Mutations in a minibinder against a DUF4382 domain-containing protein

The target was a DUF4382 domain-containing protein from Bacteroidota.

Target sequence, possibly a single domain: MRISNLFGLFVALLLVTGCDDNTEACDEGNKAVITIFNNSLCTPDVSVDGDEIASDMGILSLETVEVDAGNIDVEFDLAFISLCTAFDTSVTVACGDSVYIEFDGL

Starting binder sequence: SDDEAEVEAIWDYAEEHGEDAFIEALEEADEGDQDFADAVADVVAFRGGSKSLQKRILRVLKRKLQ

Modelled complex:
Amino acid sequence: MRISNLFGLFVALLLVTGCDDNTEACDEGNKAVITIFNNSLCTPDVSVDGDEIASDMGILSLETVEVDAGNIDVEFDLAFISLCTAFDTSVTVACGDSVYIEFDGL
Amino acid sequence: SDDEAEVEAIWDYAEEHGEDAFIEALEEADEGDQDFADAVADVVAFRGGSKSLQKRILRVLKRKLQ
């Protein structure tokens, strides 16, 4: 009989569930923050859930956007011929999350 | 532009003297604003820089734009 393993399981579960410190964004409408950094020598157009938040986003510049929690699509669009490679990504964010997305053009 | 012409001259010099010479010349340039950074990016895009060189250039431009 492994009663000590049952106590260890409870301790592990409590540790996992005890790390929720971001209640203010959840109280104010299920919001999260995405920070986007252009770490490249290109200037992409940036869209978040189909909404263009930056046009020709400057090199080494930073954009911050508030989103509703959920699955968020981020698109980096470039000219057909470019030094950089365009890419699209999706992130799933919970309310109160702060997520960093870097464009490196690789 | 005047910035692009300056960067082109530095690039031409670096073809003879290597990547380290290009980076050193960028560091020593008096200009360090966004227009200069954009000019560097345009020249590198036109001339075709390696990924290694691009990372070194970004490091220099980060220091200049602070």
């Amino acid at each position: 009989m492994r009663i000590s393993n049952l106590f260890g399981l409870f301790v592990a579960l409590l540790l996992v569930t005890g790390c929720d410190d971001n209640t203010e964004a959840c109280d104010e409408g299920n919001k999260a923050v995405i920070t986007i950094f252009n770490n490249s020598l290109c200037t992409p157009d940036v869209s978040v859930d189909g909404d263009e938040i930056a046009s020709d986003m400057g090199i080494l510049s930073l954009e911050t956007v508030e989103v509703d929690a959920g699955n968020i699509d981020v698109e980096f669009d470039l000219a057909f011929i470019s030094l950089c490679t365009a890419f699209d990504t999706s992130v799933t964010v919970a309310c109160g999350d702060s997520v960093y997305i870097e464009f490196d053009g690789l | 532009s005047d910035d692009e012409a300056e960067v082109e001259a530095i690039w031409d010099y670096a073809e003879e003297h290597g990547e380290d010479a290009f980076i050193e010349a960028l560091e020593e340039a008096d200009e360090g604003d966004q227009d200069f950074a954009d000019a560097v990016a345009d020249v590198v895009a036109f001339r075709g820089g390696s990924k290694s060189l691009q990372k070194r250039i970004l490091r220099v431009l980060k220091r200049k734009l602070q």

All structures and outcomes described here were predicted by computation, and none was measured.

Round 1. Following A37L and K51M, predicted affinity for the target stayed about level with that of the starting design, which was retained. In binder helix 3, Leu37 lay against target Ile59, as alanine had. In helix 4, Met51 took over the lysine's contact with target Leu106. Both side chains became more hydrophobic without finding a new partner, which may explain the lack of change.

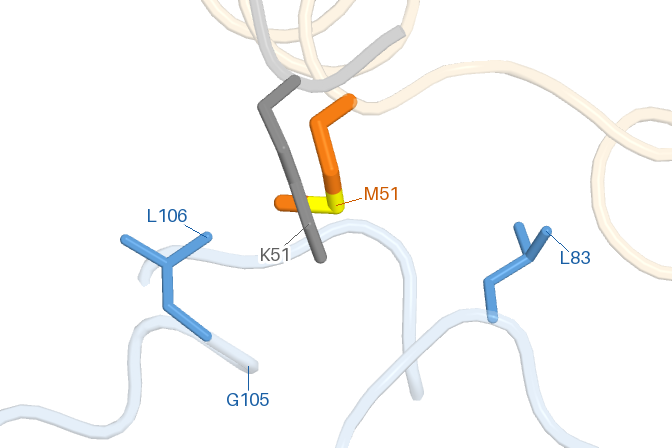
K51M beside target Leu83, Gly105 and Leu106, with the old side chain gray, the new one orange and target residues blue. In every panel, a dashed line is a polar contact in that particular model; a bond that most other predictions lack is treated as absent in the text.

Round 2. Evaluation of D38S, L61M and L65M suggested essentially unchanged binding, and they were not kept. Binder residue 38 only grazed target Ile59, whether aspartate or serine. The two helix 4 leucines had been marginal to the interface, whereas Met61 reached target Leu41 and Met65 reached target Ile59. These closer contacts brought no evident benefit.

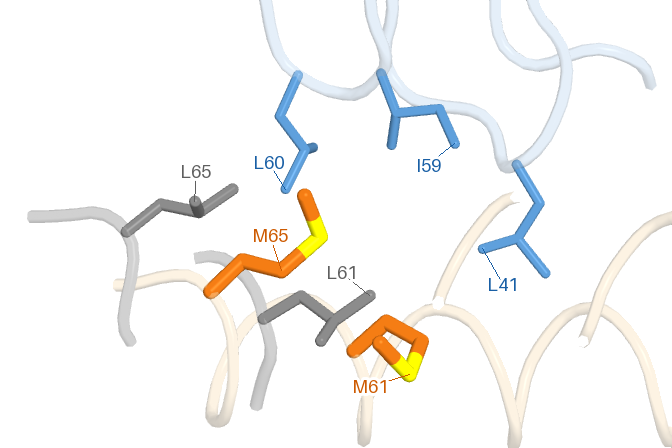
L61M and L65M with target Leu41, Ile59 and Leu60.

Round 3. Q34M with L61M, compared with the starting design, was predicted to bind more weakly. Binder Gln34 in helix 3 had lightly touched target Ile59, and binder Leu61 had skirted target Leu41, Ile59 and Leu60. The variant could not be placed reliably on the target, so its contacts were unknown. Since L61M had been tolerated in round 2, Q34M was the likelier cause, although it was not tested alone.

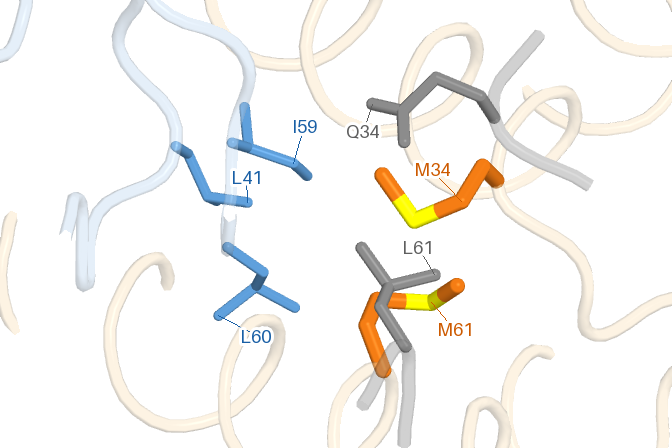
L61M and Q34M with target Leu41, Ile59 and Leu60.

Round 4. After A41V, V44I and L61A, modelled affinity decreased relative to the starting design. Binder Ala41 and Val44, both in helix 3, had rested on target Leu41, with binder Leu61 at the edge of the same patch. No dependable complex emerged for the variant. The larger side chains may have crowded the target leucine, but the shortening of residue 61 could also have contributed.

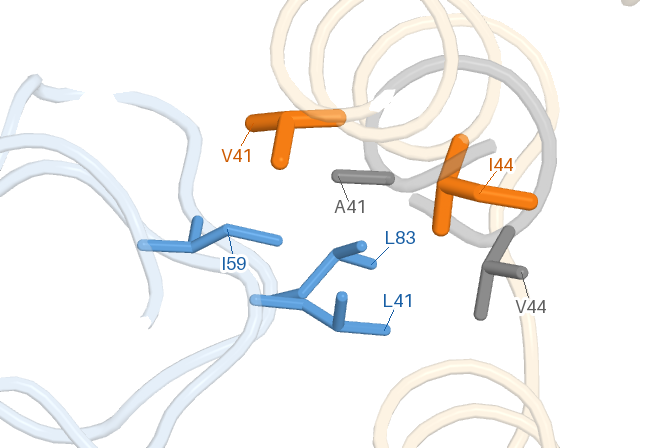
A41V and V44I with target Leu41, Ile59 and Leu83.

Round 5. Assessment of Q34R and A45S suggested much better binding. Where binder Gln34 had only brushed target Ile59, Arg34 formed a hydrogen bond to its backbone. Arginine carries hydrogen-bond donors on a long side chain, which suits a loop where backbone carbonyls can lie exposed. Binder residue 45 remained peripheral, with serine adding a faint contact with target Leu41 to the one with Leu83. The new bond was thus the more plausible source of the gain, though the mutations were not separated. Both were carried forward in the best design so far.

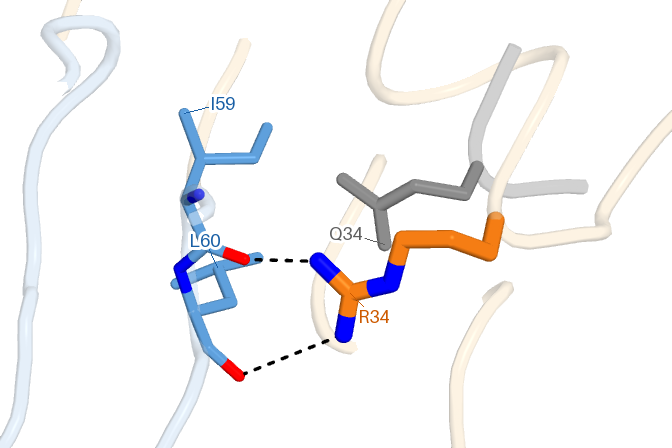
Q34R with target Ile59 and Leu60.

Round 6. S45A, F46M and Q54M, set against the best design so far, gave stronger predicted binding. In binder helix 4, Gln54 had contacted target Leu41 and Leu83; Met54 kept both and added Ser40 and Cys84. A flexible, nonpolar side chain plausibly fitted better between these loop leucines than an amide did. Binder Lys51 also gained a contact with target Leu83 and a hydrogen bond to target Thr85. Neither the restored Ala45 nor Met46 in the binder engaged the target consistently, which pointed to Q54M without isolating it. The best design so far now carried Q34R, F46M and Q54M.

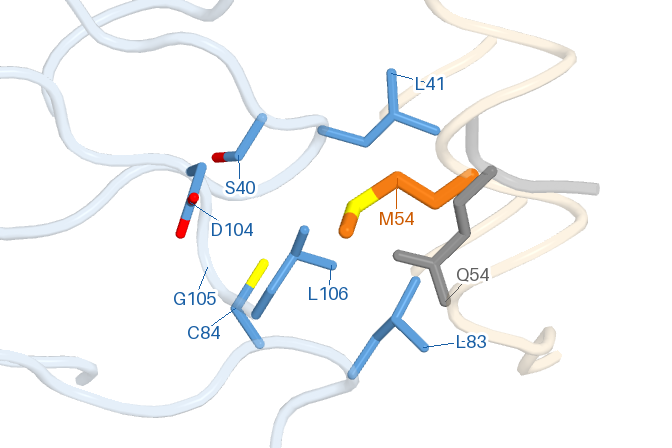
Q54M among target residues including Ser40, Leu41, Leu83 and Cys84.

Round 7. Following R34I, A37V and A41V, computed affinity fell far below that of the best design so far, and the binding arrangement became uncertain. Binder Arg34 had bonded to the backbone of target Ile59, which an isoleucine side chain cannot do. Binder Ala37 had grazed that same residue, while Ala41 had fitted against target Leu41 and Ile59. Loss of the bond or crowding by valine could have been responsible, the latter in keeping with round 4.

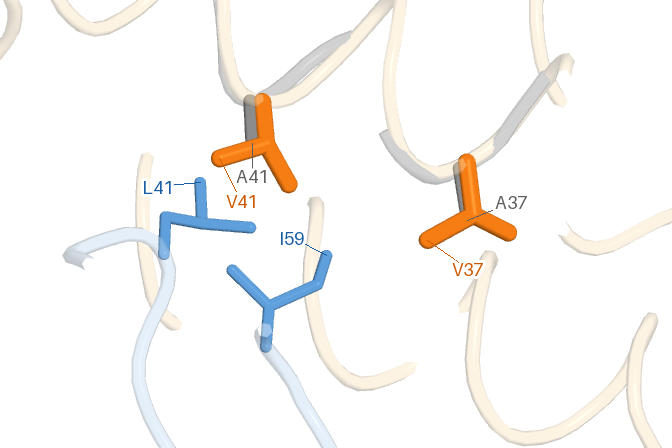
A41V and A37V laid onto the earlier design's pose, with target Leu41 and Ile59.

Round 8. Modelling of G49A and L65T suggested much poorer binding. Binder residues 49 and 65 kept their faint contacts with target Leu83 and Leu60, respectively. Elsewhere, binder Val44 lost target Leu41, Lys51 lost target Leu83 and Met54 lost target Ser40, although Leu58 gained target Asn39. Gly49 lay in the loop between binder helices 3 and 4. Because glycine allows backbone angles that other residues disfavor, replacing it may have shifted the helices, but a role for L65T was not excluded.

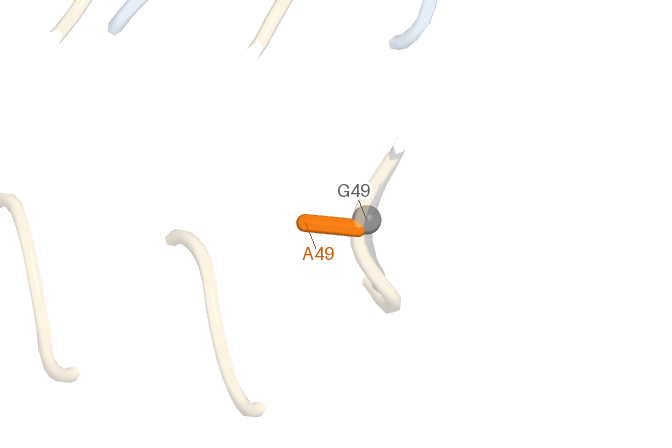
G49A, with no target residue near enough to be drawn.

Round 9. K51R, L58M and K62I, compared with the best design so far, were predicted to make binding much weaker. All lay in binder helix 4. Lys51 had hydrogen-bonded to target Thr85 and the backbone of target Leu106, Leu58 had nestled against target Ser40, Leu41 and Leu60, and Lys62 had bonded to target Asn39 while lying on Leu60. Isoleucine could not supply that last bond, but without a trustworthy structure the loss could not be assigned to any one mutation.

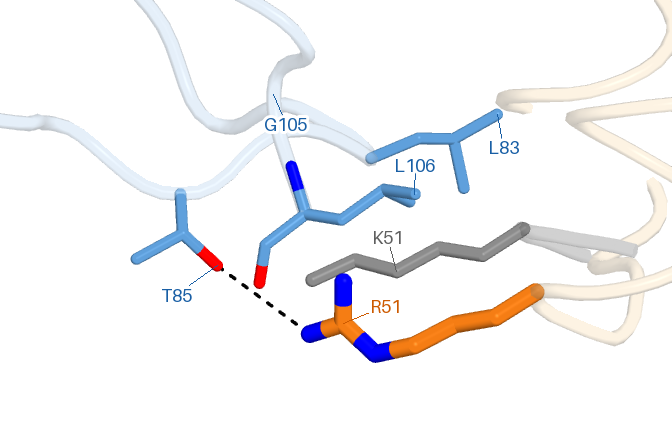
K51R with target Leu83, Thr85, Gly105 and Leu106.

Round 10. With A37W and V44L, expected affinity decreased from that of the best design so far. Despite its size, binder Trp37 made only the glancing contact with target Ile59 that alanine had made. Binder residue 44 switched from target Leu41 to Leu83. Binder Ala41 also lost target Ile59 and Met54 lost target Ser40, while Leu61 gained target Leu60. The added bulk on helix 3 appeared to displace existing contacts.

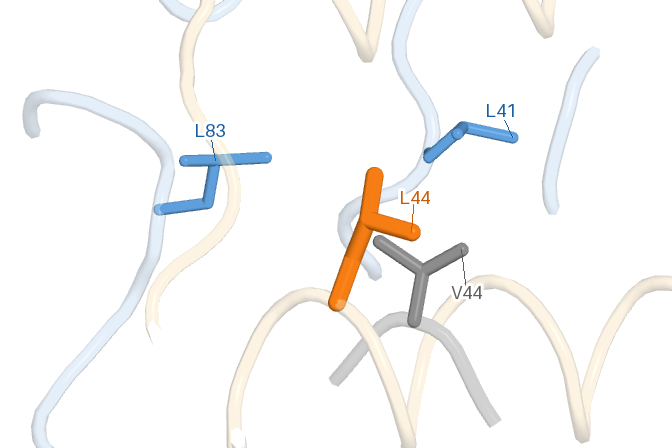
V44L with target Leu41 and Leu83.

Round 11. Evaluation of G49L and K51R pointed to much poorer predicted binding. Binder Leu49 settled against target Leu83, which glycine had hardly reached. Binder Arg51 still touched target Leu106 and bonded to the backbone of target Gly105, but gave up the lysine's hydrogen bonds and its contact with Leu83. Binder Ala41 lost target Leu41 and Met54 lost target Ser40, while Leu65 gained target Leu60. The new contacts apparently did not offset the disruption, which either mutation could have caused.

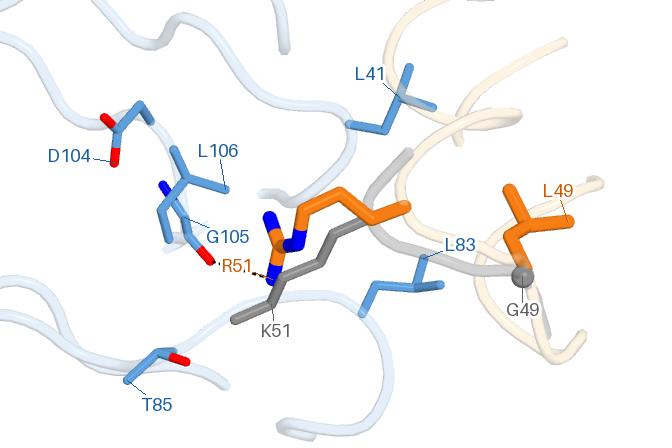
K51R and G49L among target residues including Leu83, Thr85, Gly105 and Leu106.

Round 12. R34K with L58F, against the best design so far, gave much weaker computed binding. No reliable placement was obtained, so the reasons remained conjectural. Lysine preserved the charge of binder Arg34 but, being shorter, may not have reproduced its bond to the backbone of target Ile59. A rigid phenyl ring may also have been too large for the space binder Leu58 had occupied beside target Ser40, Leu41 and Leu60.

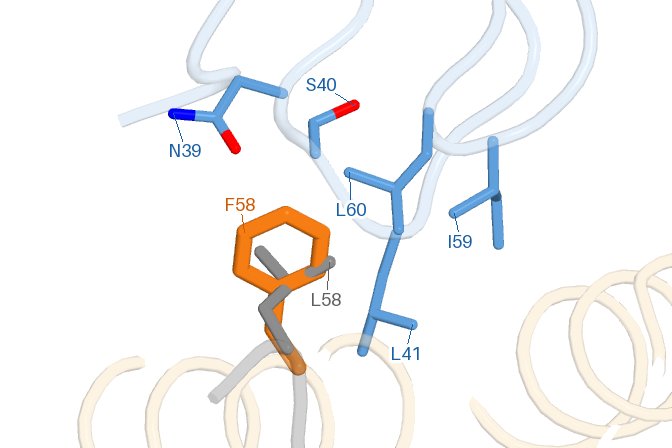
L58F with target Asn39, Ser40, Leu41, Ile59 and Leu60.

Round 13. After S50L and L58H, predicted affinity dropped sharply relative to the best design so far. Ser50, in the binder loop, had only skimmed target Leu83, whereas binder Leu58 had sat against target Ser40, Leu41 and Leu60. The variant's contacts could not be established. A polar ring would probably suit those leucines poorly, and the losses in variants containing Met58 and Phe58 hinted that shape mattered too, though each carried other mutations.

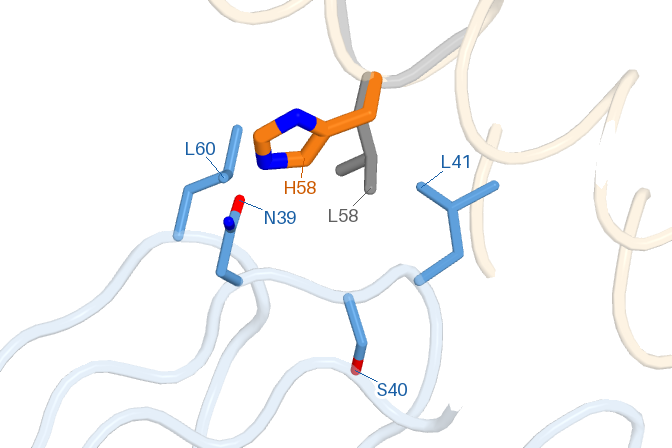
L58H laid onto the earlier design's pose, with target Asn39, Ser40, Leu41 and Leu60.

Round 14. Modelling of G49A, K51E and L61M suggested much poorer binding. Binder Glu51 lost the lysine's hydrogen bonds and retained only a slight contact with target Leu106. A carboxylate cannot replace lysine as a donor, and it may have been repelled near target Asp104. Binder Ala49 stayed marginal to target Leu83, Met61 and Ala37 closed on target Ile59, and Leu65 reached target Leu60. However, binder Ala41 and Val44 both left target Leu41, and Ala41 also left Ile59. As in round 8, removing the loop glycine may have contributed.

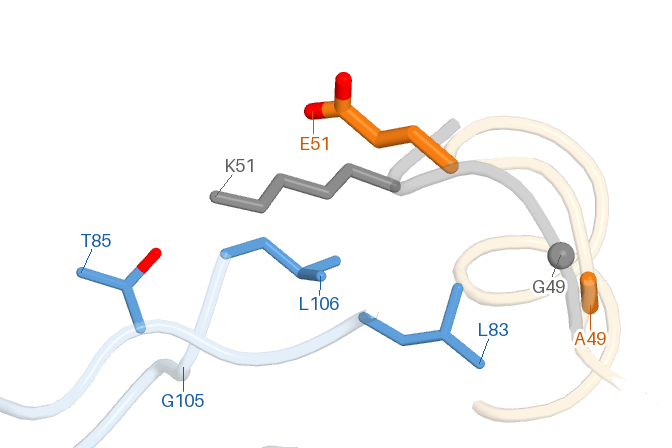
K51E and G49A with target Leu83, Thr85, Gly105 and Leu106.

Round 15. H17E with D42R was about equivalent to the best design so far in predicted binding, and was not adopted. Binder residues 17, in helix 1, and 42, in helix 3, had no persistent target contact before or after mutation. That probably explained why changing their charges mattered so little.

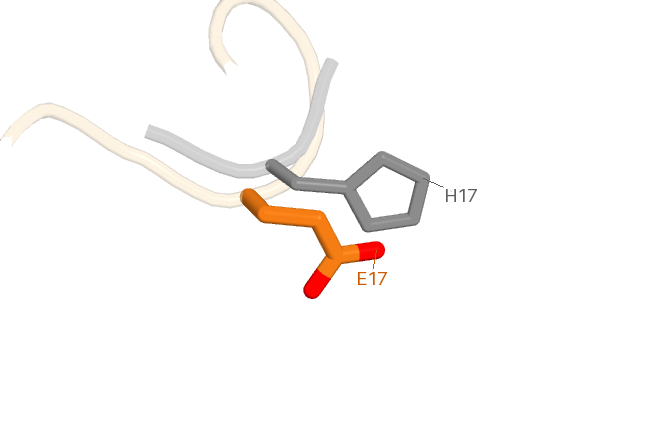
H17E, with no target residue near enough to be drawn.

Round 16. Following S50P, I57T and L61P, modelled affinity decreased greatly from that of the best design so far. Binder Ile57 had pressed against target Leu41, while binder Ser50 and Leu61 had been peripheral. The variant yielded no credible complex. Threonine offers less nonpolar surface than isoleucine, and proline could have constrained the loop at position 50 or distorted helix 4 at position 61.

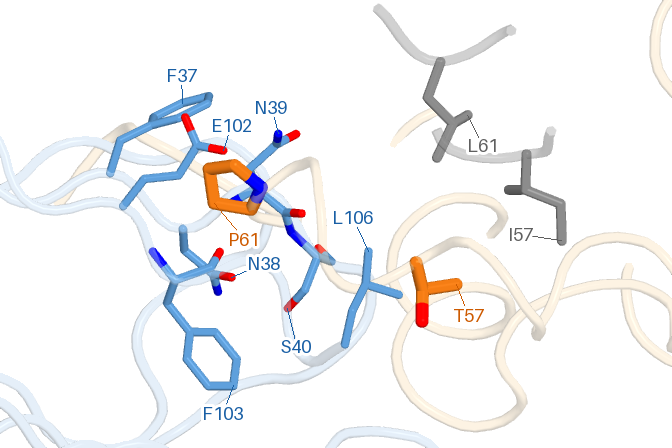
I57T and L61P laid onto the earlier design's pose, with target residues including Asn39, Ser40 and Leu106.

The best design overall came from round 6 and differed from the start by Q34R, F46M and Q54M. It was predicted to bind far better than the starting design, and its interface was modelled with confidence.

Final binder sequence: SDDEAEVEAIWDYAEEHGEDAFIEALEEADEGDRDFADAVADVVAMRGGSKSLMKRILRVLKRKLQ

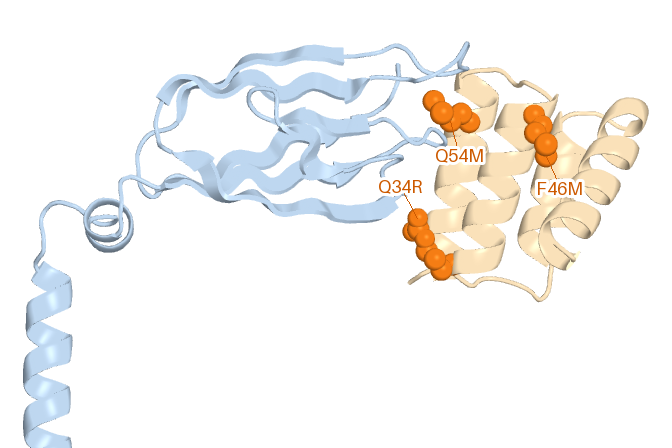
The whole final complex, with the target pale blue, the binder pale orange and side chains that differ from the start as orange spheres.

The predictions favored a binder that covered the target's loop residues Leu41, Ile59 and Leu83, and its strand residue Leu60, with closely fitting nonpolar side chains. Target Leu41 was central, surrounded by the binder's small Ala41 and Val44 from helix 3 and its flexible Met54 and branched Ile57 and Leu58 from helix 4. Around this core, the predictions favored long, positively charged hydrogen-bond donors on the binder: Arg34 for the backbone of target Ile59, Lys51 for target Thr85 and the Leu106 backbone, and Lys62 for target Asn39. Binder Lys55 also lay against target Leu106. Methionine was tolerated at binder position 51 in the starting design, where the lysine had not yet formed its bonds.

The predictions disfavored variants that enlarged binder residues 41 or 44, replaced Gly49 or Leu58, exchanged the established hydrogen-bond donors, or introduced proline into the loop and helix 4. Added contacts at binder positions 61 and 65, and charge changes away from the interface, offered no clear benefit. Because every round combined mutations, these preferences for individual positions remained inferences.